# Nanobody variants against a phage terminase small subunit

Our target is a bacterial phage terminase small subunit of the P27 family.

Target sequence: MKSPAPPKHLSAEARRWWRRLVSEYDITDEAGLLLLLAALEAFDRMRDAQAEIGRDGIVTLDRFGQRKPHPACVIERDARAQMLAALRALNLDLEPVRDAPGRPPGR

Starting nanobody, numbered sequentially rather than by an antibody scheme: QLQLVESGGGLVQAGGSLRLSCTASGSFDAAGWFRQGPGKEREFVAYINVLLDSIYYADSVKGRFTISRDNAKNTLYLQMNSLKSEDTAVYYCAAINYRIEFEFVWGKGTRVTVSS

The two are predicted to dock like this:
């Protein structure tokens, strides 16, 4: 592959997006690749927070039995904001998109 | 607009150490160090994502260079150990605050010369 390899600390899903975006948009400059890294790190953090919320629910109880938002809700919000900001700085007009069966990018 | 000033460059013998500083006019969300050697294109050295607390290095500097930050001073550091002649370059700090900037903002650079 002539494109830079995705950093290994990214998730498998984020590394797949790295390869697609580098290839599709021909991202070769170091600052652009750094912005892509920032976006995909934020994507992984967002996904991790979503998984915790999905497991525990969006509202949890504290030790006094009072309702509070799951701590990961703030983490997800902030990670999503960074991901979108980094993608905007790359001048990519992309929203986070979940792959749907039968509709892959580039088909 | 964020403003960045590098310092700490100079002349050092091979095998020696040097610490670069980059002082920003405000907070930043991600930052890094780049360098440009004589007759070469600018290349990536090290990166830190402040919000996610993650760090990434170019292969050529792994184990020898350490990026760090001091949030109270809005300062980014690059500790360079085991310096080699091929590390001779102008070193640039770059940083972005996503609420203010649409691209990385760059410092003017600090020169590092590694003598053999």
């Amino acid at each position: 592959m002539k494109s830079p390899a995705p950093p290994k600390h990214l998730s498998a899903e984020a590394r797949r997006w790295w390869r697609r975006l580098v290839s599709e948009y021909d991202i070769t400059d170091e600052a652009g690749l750094l912005l892509l890294l920032a976006a995909l790190e934020a994507f992984d953090r967002m996904r991790d927070a979503q998984a915790e919320i999905g497991r525990d629910g969006i509202v949890t109880l504290d030790r006094f039995g009072q309702r509070k938002p799951h701590p990961a809700c703030v983490i997800e919000r902030d990670a999503r904001a960074q991901m979108l900001a980094a993608l905007r700085a790359l001048n990519l007009d992309l929203e986070p998109v979940r792959d749907a069966p039968g509709r892959p990018p580039g088909r | 607009q964020l403003q960045l000033v590098e310092s700490g460059g100079g002349l050092v013998q091979a095998g020696g150490s040097l610490r670069l500083s980059c002082t920003a006019s405000g907070s930043f969300d991600a930052a890094g160090w780049f360098r440009q050697g004589p007759g070469k294109e600018r290349e990536f050295v090290a990166y830190i994502n402040v919000l996610l607390d993650s760090i990434y290095y170019a292969d050529s500097v792994k184990g020898r260079f350490t990026i760090s930050r001091d949030n109270a001073k809005n300062t980014l550091y690059l500790q360079m150990n085991s310096l080699k002649s091929e590390d001779t370059a102008v070193y640039y700090c770059a940083a972005i605050n996503y609420r203010i900037e649409f691209e990385f903002v760059w410092g003017k650079g600090t020169r590092v010369t590694v003598s053999s």

Every structure and every effect of a mutation here is computed, not measured.

## F102T

We begin in the nanobody's CDR3 loop, where F102 rests against the target's R88, and we replace it with threonine. Predicted affinity is lower, so the starting design remains our parent, the design on which the next variant is built. The prediction gives this variant no reliable placement, but a small polar side chain probably covers too little of the surface the ring occupied.

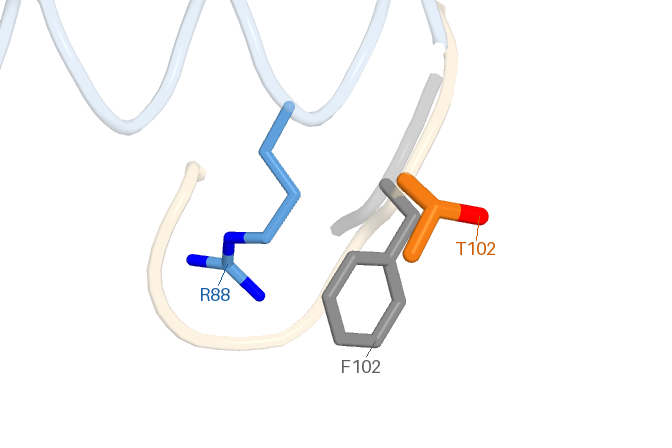
F102T beside target R88, with the old side chain in gray, the new one in orange and the target in blue. Throughout, dashed lines are the polar contacts of just the one model drawn; the text follows the consensus of the predictions, so the two can differ.

## L52F

Over in CDR2, L52 lies against target E41, A42, R45 and Q82, with a backbone hydrogen bond to R45. What happens with phenylalanine here? The variant comes out behind in the prediction, and we keep leucine. Its binding geometry is uncertain, though we can suspect that a rigid ring fits this site less comfortably than a smaller, branched side chain.

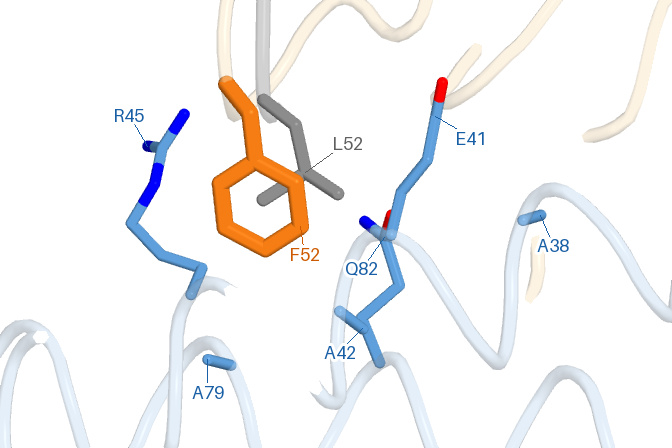
L52F among target A38, E41, A42, R45, A79 and Q82.

## S54I

A little further along CDR2, S54 donates a hydrogen bond to the target's E41, and this variant makes it isoleucine. The mutation is predicted to boost binding, and it goes into the parent.

I54 now leans on E41 without that bond. Elsewhere, binder Y56 loses touch with target L37, and binder Y98 with target Q82. Remember that glutamate has a nonpolar stem beneath its charge. Covering it may be worth more than the serine's bond, especially as binder Y47 and N49 still supply polar partners.

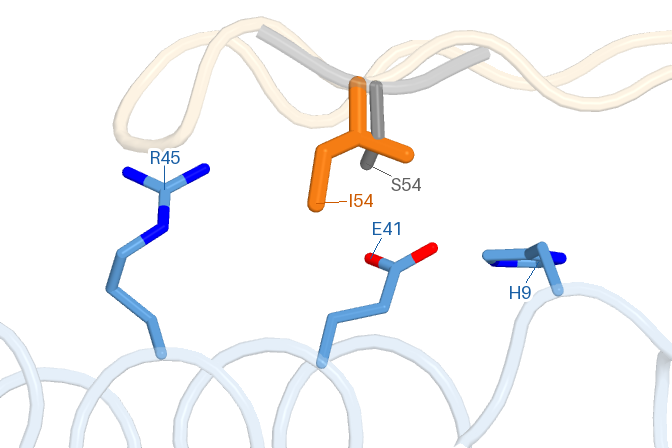
S54I with target H9, E41 and R45.

## Y47M/Y98W

Now we take a pair. Y47, at the edge of CDR2, touches target L34, L37 and E41 and hydrogen-bonds to E41. Y98, in CDR3, covers target A85 and A86 and has a backbone hydrogen bond to R88. They become methionine and tryptophan, respectively.

Predicted affinity is far lower, and neither mutation is kept. No dependable complex emerges. Methionine cannot replace the hydroxyl and tryptophan may be too bulky, but this variant cannot separate those explanations.

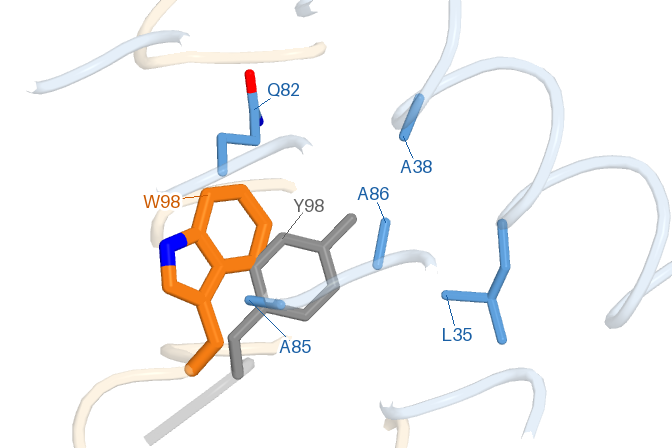
Y98W with target L35, A38, Q82, A85 and A86.

## Y98I

Suppose we change only Y98, putting isoleucine where the ring meets the target's A85 and A86. Predicted affinity is about the same, so the parent keeps tyrosine.

I98 touches only A86, and its neighbours rearrange. Binder I96 and F102 pick up target L35, and F102 also reaches target A89, while binder F44 and F104 let go of target L34 and L35, respectively. These gains and losses may simply cancel.

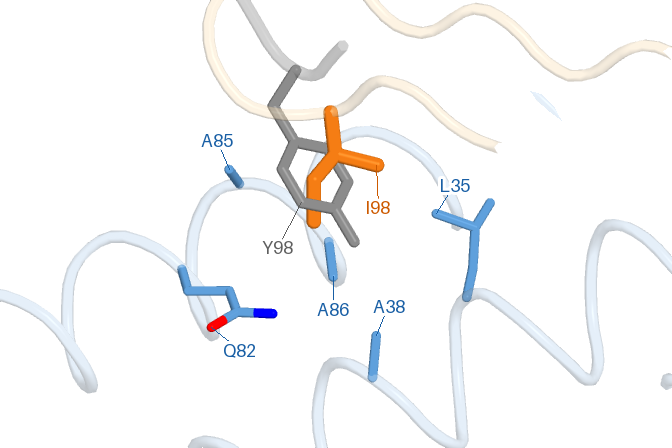
Y98I alongside target L35, A38, Q82, A85 and A86.

## N49K/L52Y

Back in CDR2, N49 hydrogen-bonds to target E41, and L52 sits among target E41, A42, R45 and Q82. We put lysine at 49 and tyrosine at 52. Together they are predicted to diminish binding sharply, and the parent stands.

You might expect lysine to pair with the glutamate, but we get no trustworthy arrangement to inspect. Both side chains grow, so crowding at either position is plausible.

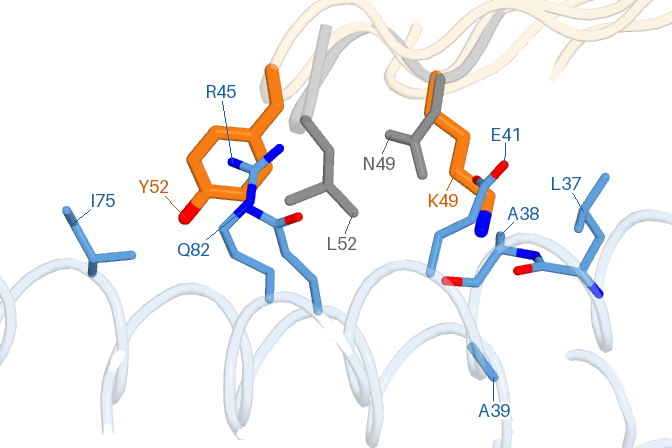
N49K/L52Y laid onto the parent's pose, with target residues including E41, R45 and Q82.

## Y56I

Y56, just past the CDR2 loop, lies against P7 and H9 in a loop near the target's N terminus. Here it becomes isoleucine. This variant falls far behind in the prediction and is set aside. Its position on the target is unresolved. Proline and histidine both pack well against flat aromatic rings, and isoleucine presumably cannot offer a comparable face.

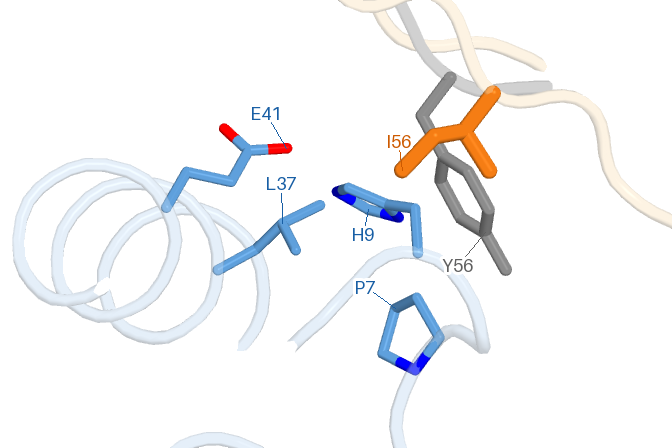
Y56I near target P7, H9, L37 and E41.

## Y47L

Next, leucine replaces Y47, whose ring spans L34, L37 and E41 on a target helix and whose hydroxyl bonds to E41. Predicted affinity is much lower, so tyrosine stays. We have no reliable new contacts to read, but leucine lacks both the reach and the hydroxyl, and either could matter. Losing this tyrosine might also account for the result with Y47M/Y98W.

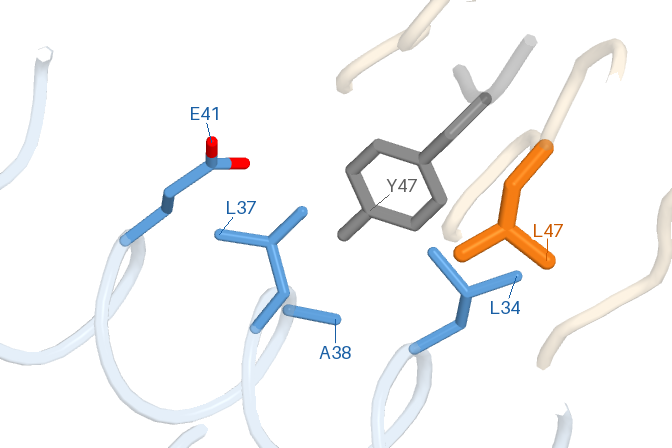
Y47L with target L34, L37, A38 and E41.

## L52S

Let's return to L52, tucked against target E41, A42, R45 and Q82, and try something small and polar. Serine is predicted to diminish binding greatly, and the parent is unchanged. The nanobody finds no well-defined placement. A backbone bond to R45 is still possible in principle, so the likelier loss is the packing of the leucine side chain.

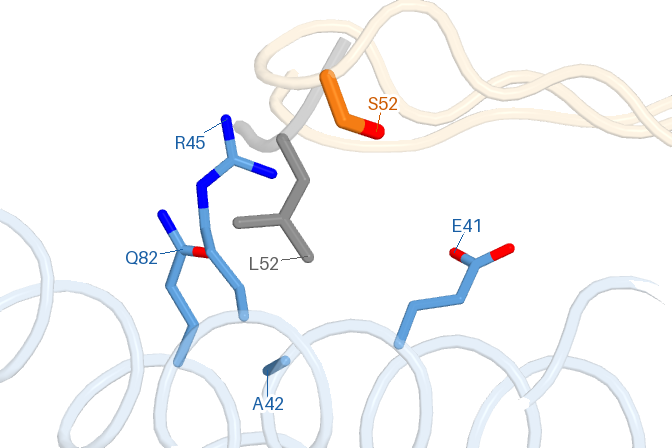
L52S among target E41, A42, R45 and Q82.

## L52D

Aspartate has roughly leucine's shape but carries a negative charge. We put it in place of L52, which touches both the target's acidic E41 and its basic R45. The variant comes out far behind in the prediction and is dropped. With the geometry in doubt, we can only infer that burying a charge near E41 costs more than any attraction to R45 returns.

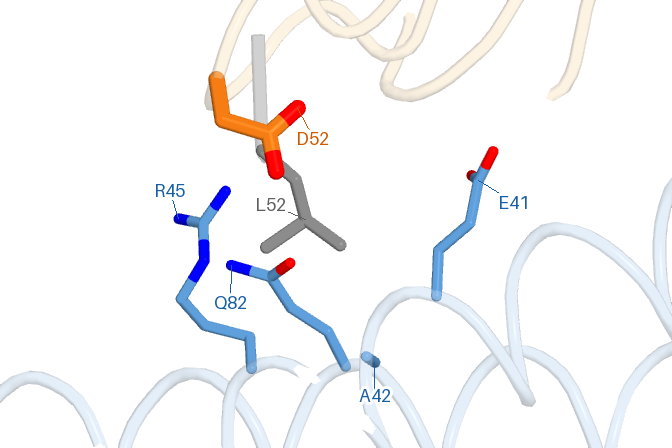
L52D overlaid on the parent's pose, with target E41, A42, R45 and Q82.

## Y98L

In CDR3, Y98 still covers target A85 and A86, with its backbone bond to R88. This time it becomes leucine. Predicted affinity is higher, and our parent now carries S54I/Y98L.

L98 keeps both alanines, though not the backbone bond. Binder L51 gains target D78, binder I96 gains target L34, and binder D59 forms a salt bridge with target K8. As with isoleucine, binder F44 and F104 release target L34 and L35. Leucine branches further from the backbone than isoleucine does, which may suit this shallow patch, although the gain could also come from the contacts elsewhere.

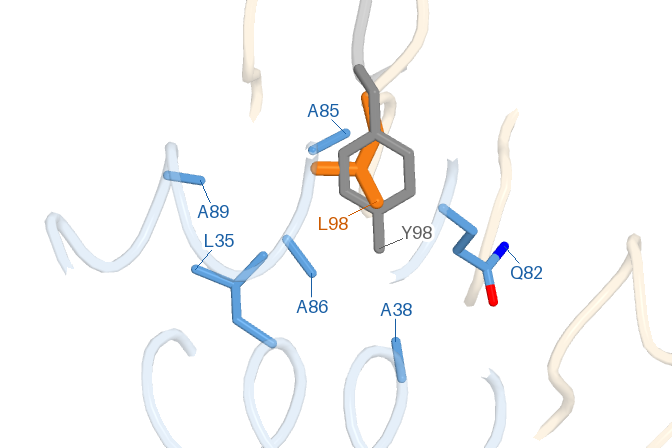
Y98L with target L35, A38, Q82, A85, A86 and A89.

## L52Q

In this parent, L52 contacts target E41, A42 and R45, and we exchange it for glutamine. The mutation is predicted to diminish binding severely, so we retain leucine.

Q52 still touches A42 and R45, keeps the backbone bond to R45, and even adds a hydrogen bond to target Q82. But the packing against E41 disappears, as does the salt bridge from binder D59 to target K8. A new hydrogen bond apparently does not repay the loss of a snug nonpolar fit.

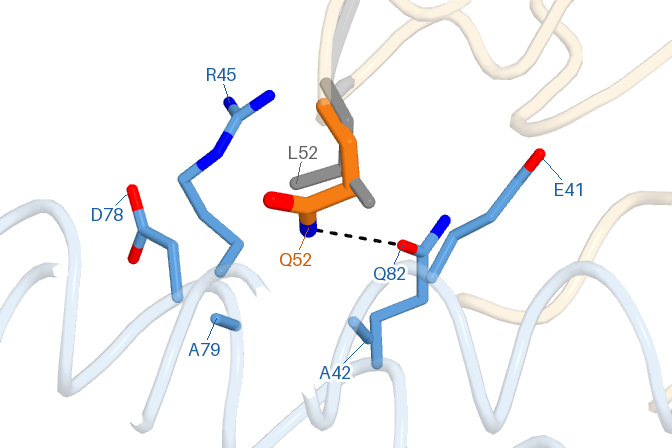
L52Q with target E41, A42, R45, D78, A79 and Q82.

## A30L/F102I

Here we alter CDR1 and CDR3 together. A30, which has no consistent contact with the target, becomes leucine. F102, now resting on target L35 and A89, becomes isoleucine. The pair comes out far ahead in the prediction, and both mutations join the parent.

L30 reaches target A38, and I102 settles against target L92. Binder F44 and F104 recover target L34 and L35, respectively, while binder I96 gives up those leucines and binder D59 loses its salt bridge. The likely benefit is a better fit to the nonpolar faces of the target's helices, but we cannot assign it to either mutation alone.

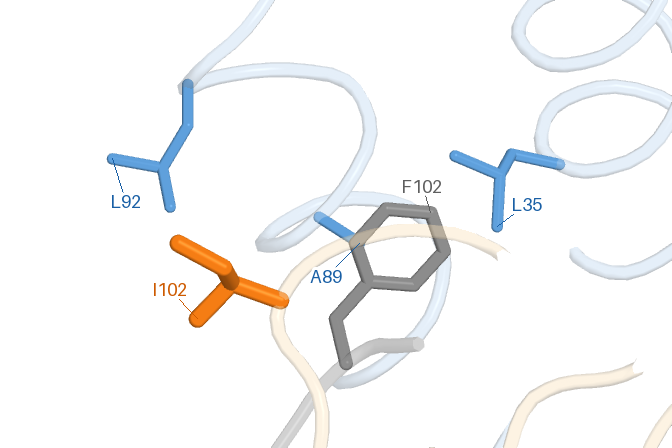
F102I with target L35, A89 and L92.

## L98F

With L98 sitting over the target's A85 and A86, we try phenylalanine. Predicted affinity hardly moves, and leucine remains in the parent. F98 holds on to both alanines and also touches target L35. There seems to be room for this ring, but an added contact need not bring an added benefit.

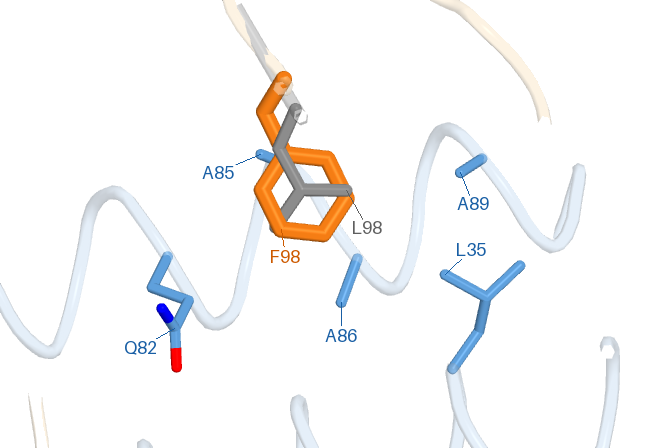
L98F beside target L35, Q82, A85, A86 and A89.

## E103D

E103, also in CDR3, lies against the target's C-terminal R107 and forms a salt bridge with it. Aspartate keeps the charge on a shorter side chain. The variant comes out about level in the prediction and is not carried forward. D103 loses R107 and only grazes target A31, which suggests that the bridge contributes little.

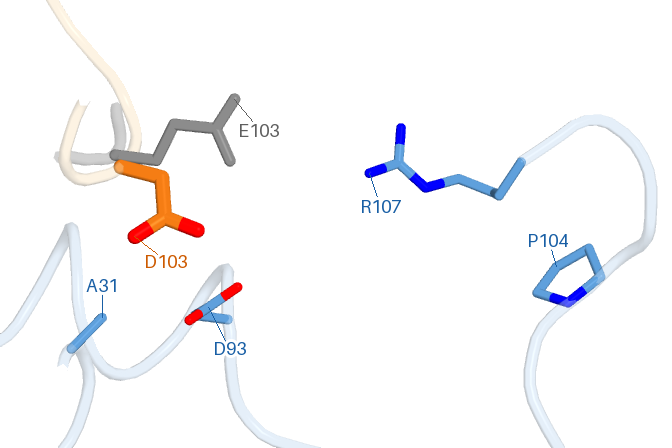
E103D with target A31, D93, P104 and R107.

## E103Q

Glutamine poses the complementary question, keeping the length of E103 but removing the charge that pairs with target R107. Predicted affinity is essentially unchanged, and the parent keeps glutamate. Q103 makes no lasting contact with the target. Perhaps a salt bridge to an exposed, mobile chain end is worth little because water serves both partners nearly as well.

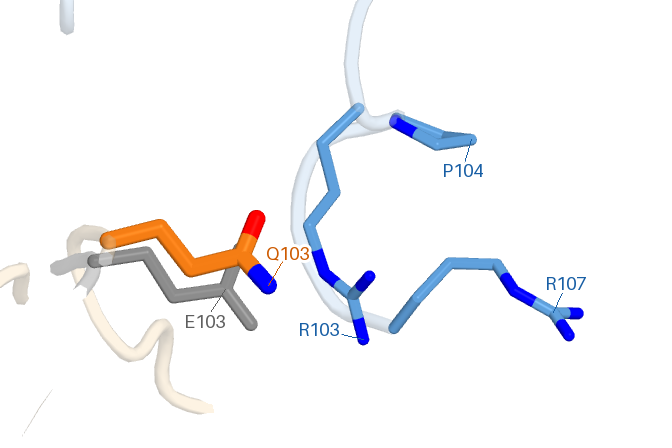
E103Q near target R103, P104 and R107.

## N49D/Y56F

Binder N49 now hydrogen-bonds to target E41 and Q82, while binder Y56 rests on target P7 and H9. We turn the asparagine into aspartate and the tyrosine into phenylalanine. Predicted affinity is far lower, and we keep neither mutation.

D49 retains a bond to Q82 but brings its negative charge close to E41. F56 keeps P7 and H9 and adds target M1 and L37, and binder L98 gains target Q82. Repulsion between the acids is the likeliest cause, though no variant tests it separately from the loss of the tyrosine's hydroxyl.

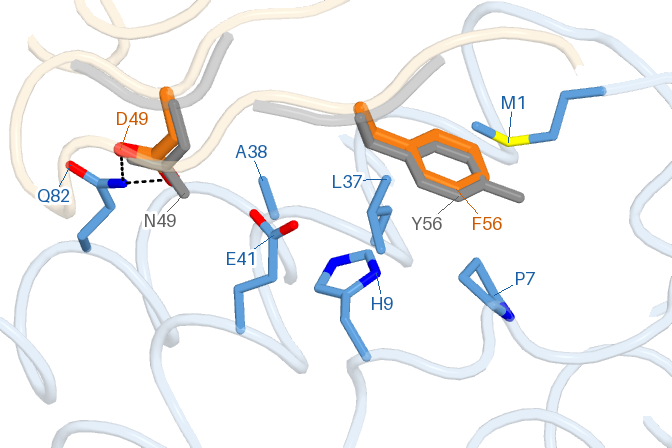
N49D/Y56F with target M1, P7, H9, L37, A38, E41 and Q82.

## A30L/S54I/Y98L/F102I

These mutations make up the best design of the series. Its predicted affinity is far higher than that of the starting nanobody, and its interface is modelled with confidence.

Final sequence: QLQLVESGGGLVQAGGSLRLSCTASGSFDLAGWFRQGPGKEREFVAYINVLLDIIYYADSVKGRFTISRDNAKNTLYLQMNSLKSEDTAVYYCAAINLRIEIEFVWGKGTRVTVSS

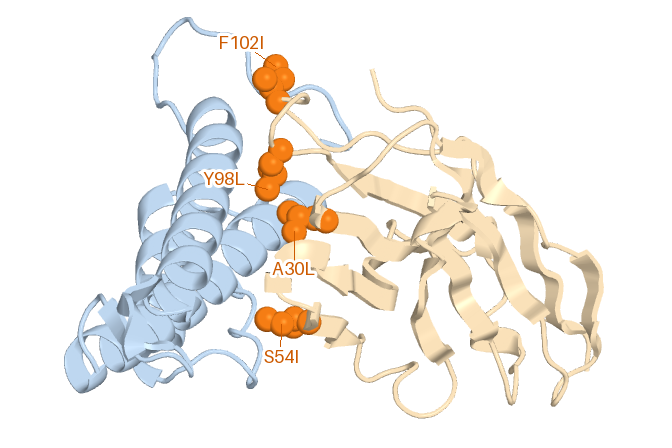
The whole final complex, with the target in pale blue, the nanobody in pale orange and the side chains that differ from the start as orange spheres.

So what does this target want? The predictions favor aliphatic side chains on its helices: binder L30 on target A38, I54 on target E41, L98 on target A85 and A86, and I102 on target L92, with L30 and I102 supported only as a pair. Binder F34, F44 and F104 extend the nonpolar cover around target L34. Position 98 is fairly tolerant, with phenylalanine doing about as well as leucine.

In and around CDR2, the predictions are stricter. They favor tyrosine at 47 and neutral asparagine at 49 as hydrogen-bond donors to target E41, leucine at 52 against target A42 and R45, and tyrosine at 56 against target P7 and H9. They are largely indifferent to the salt bridge at binder position 103.

What they disfavor is an aromatic, polar or charged side chain at 52, an aliphatic replacement at 47 or 56, threonine at 102 and, probably, a negative charge beside the target's E41.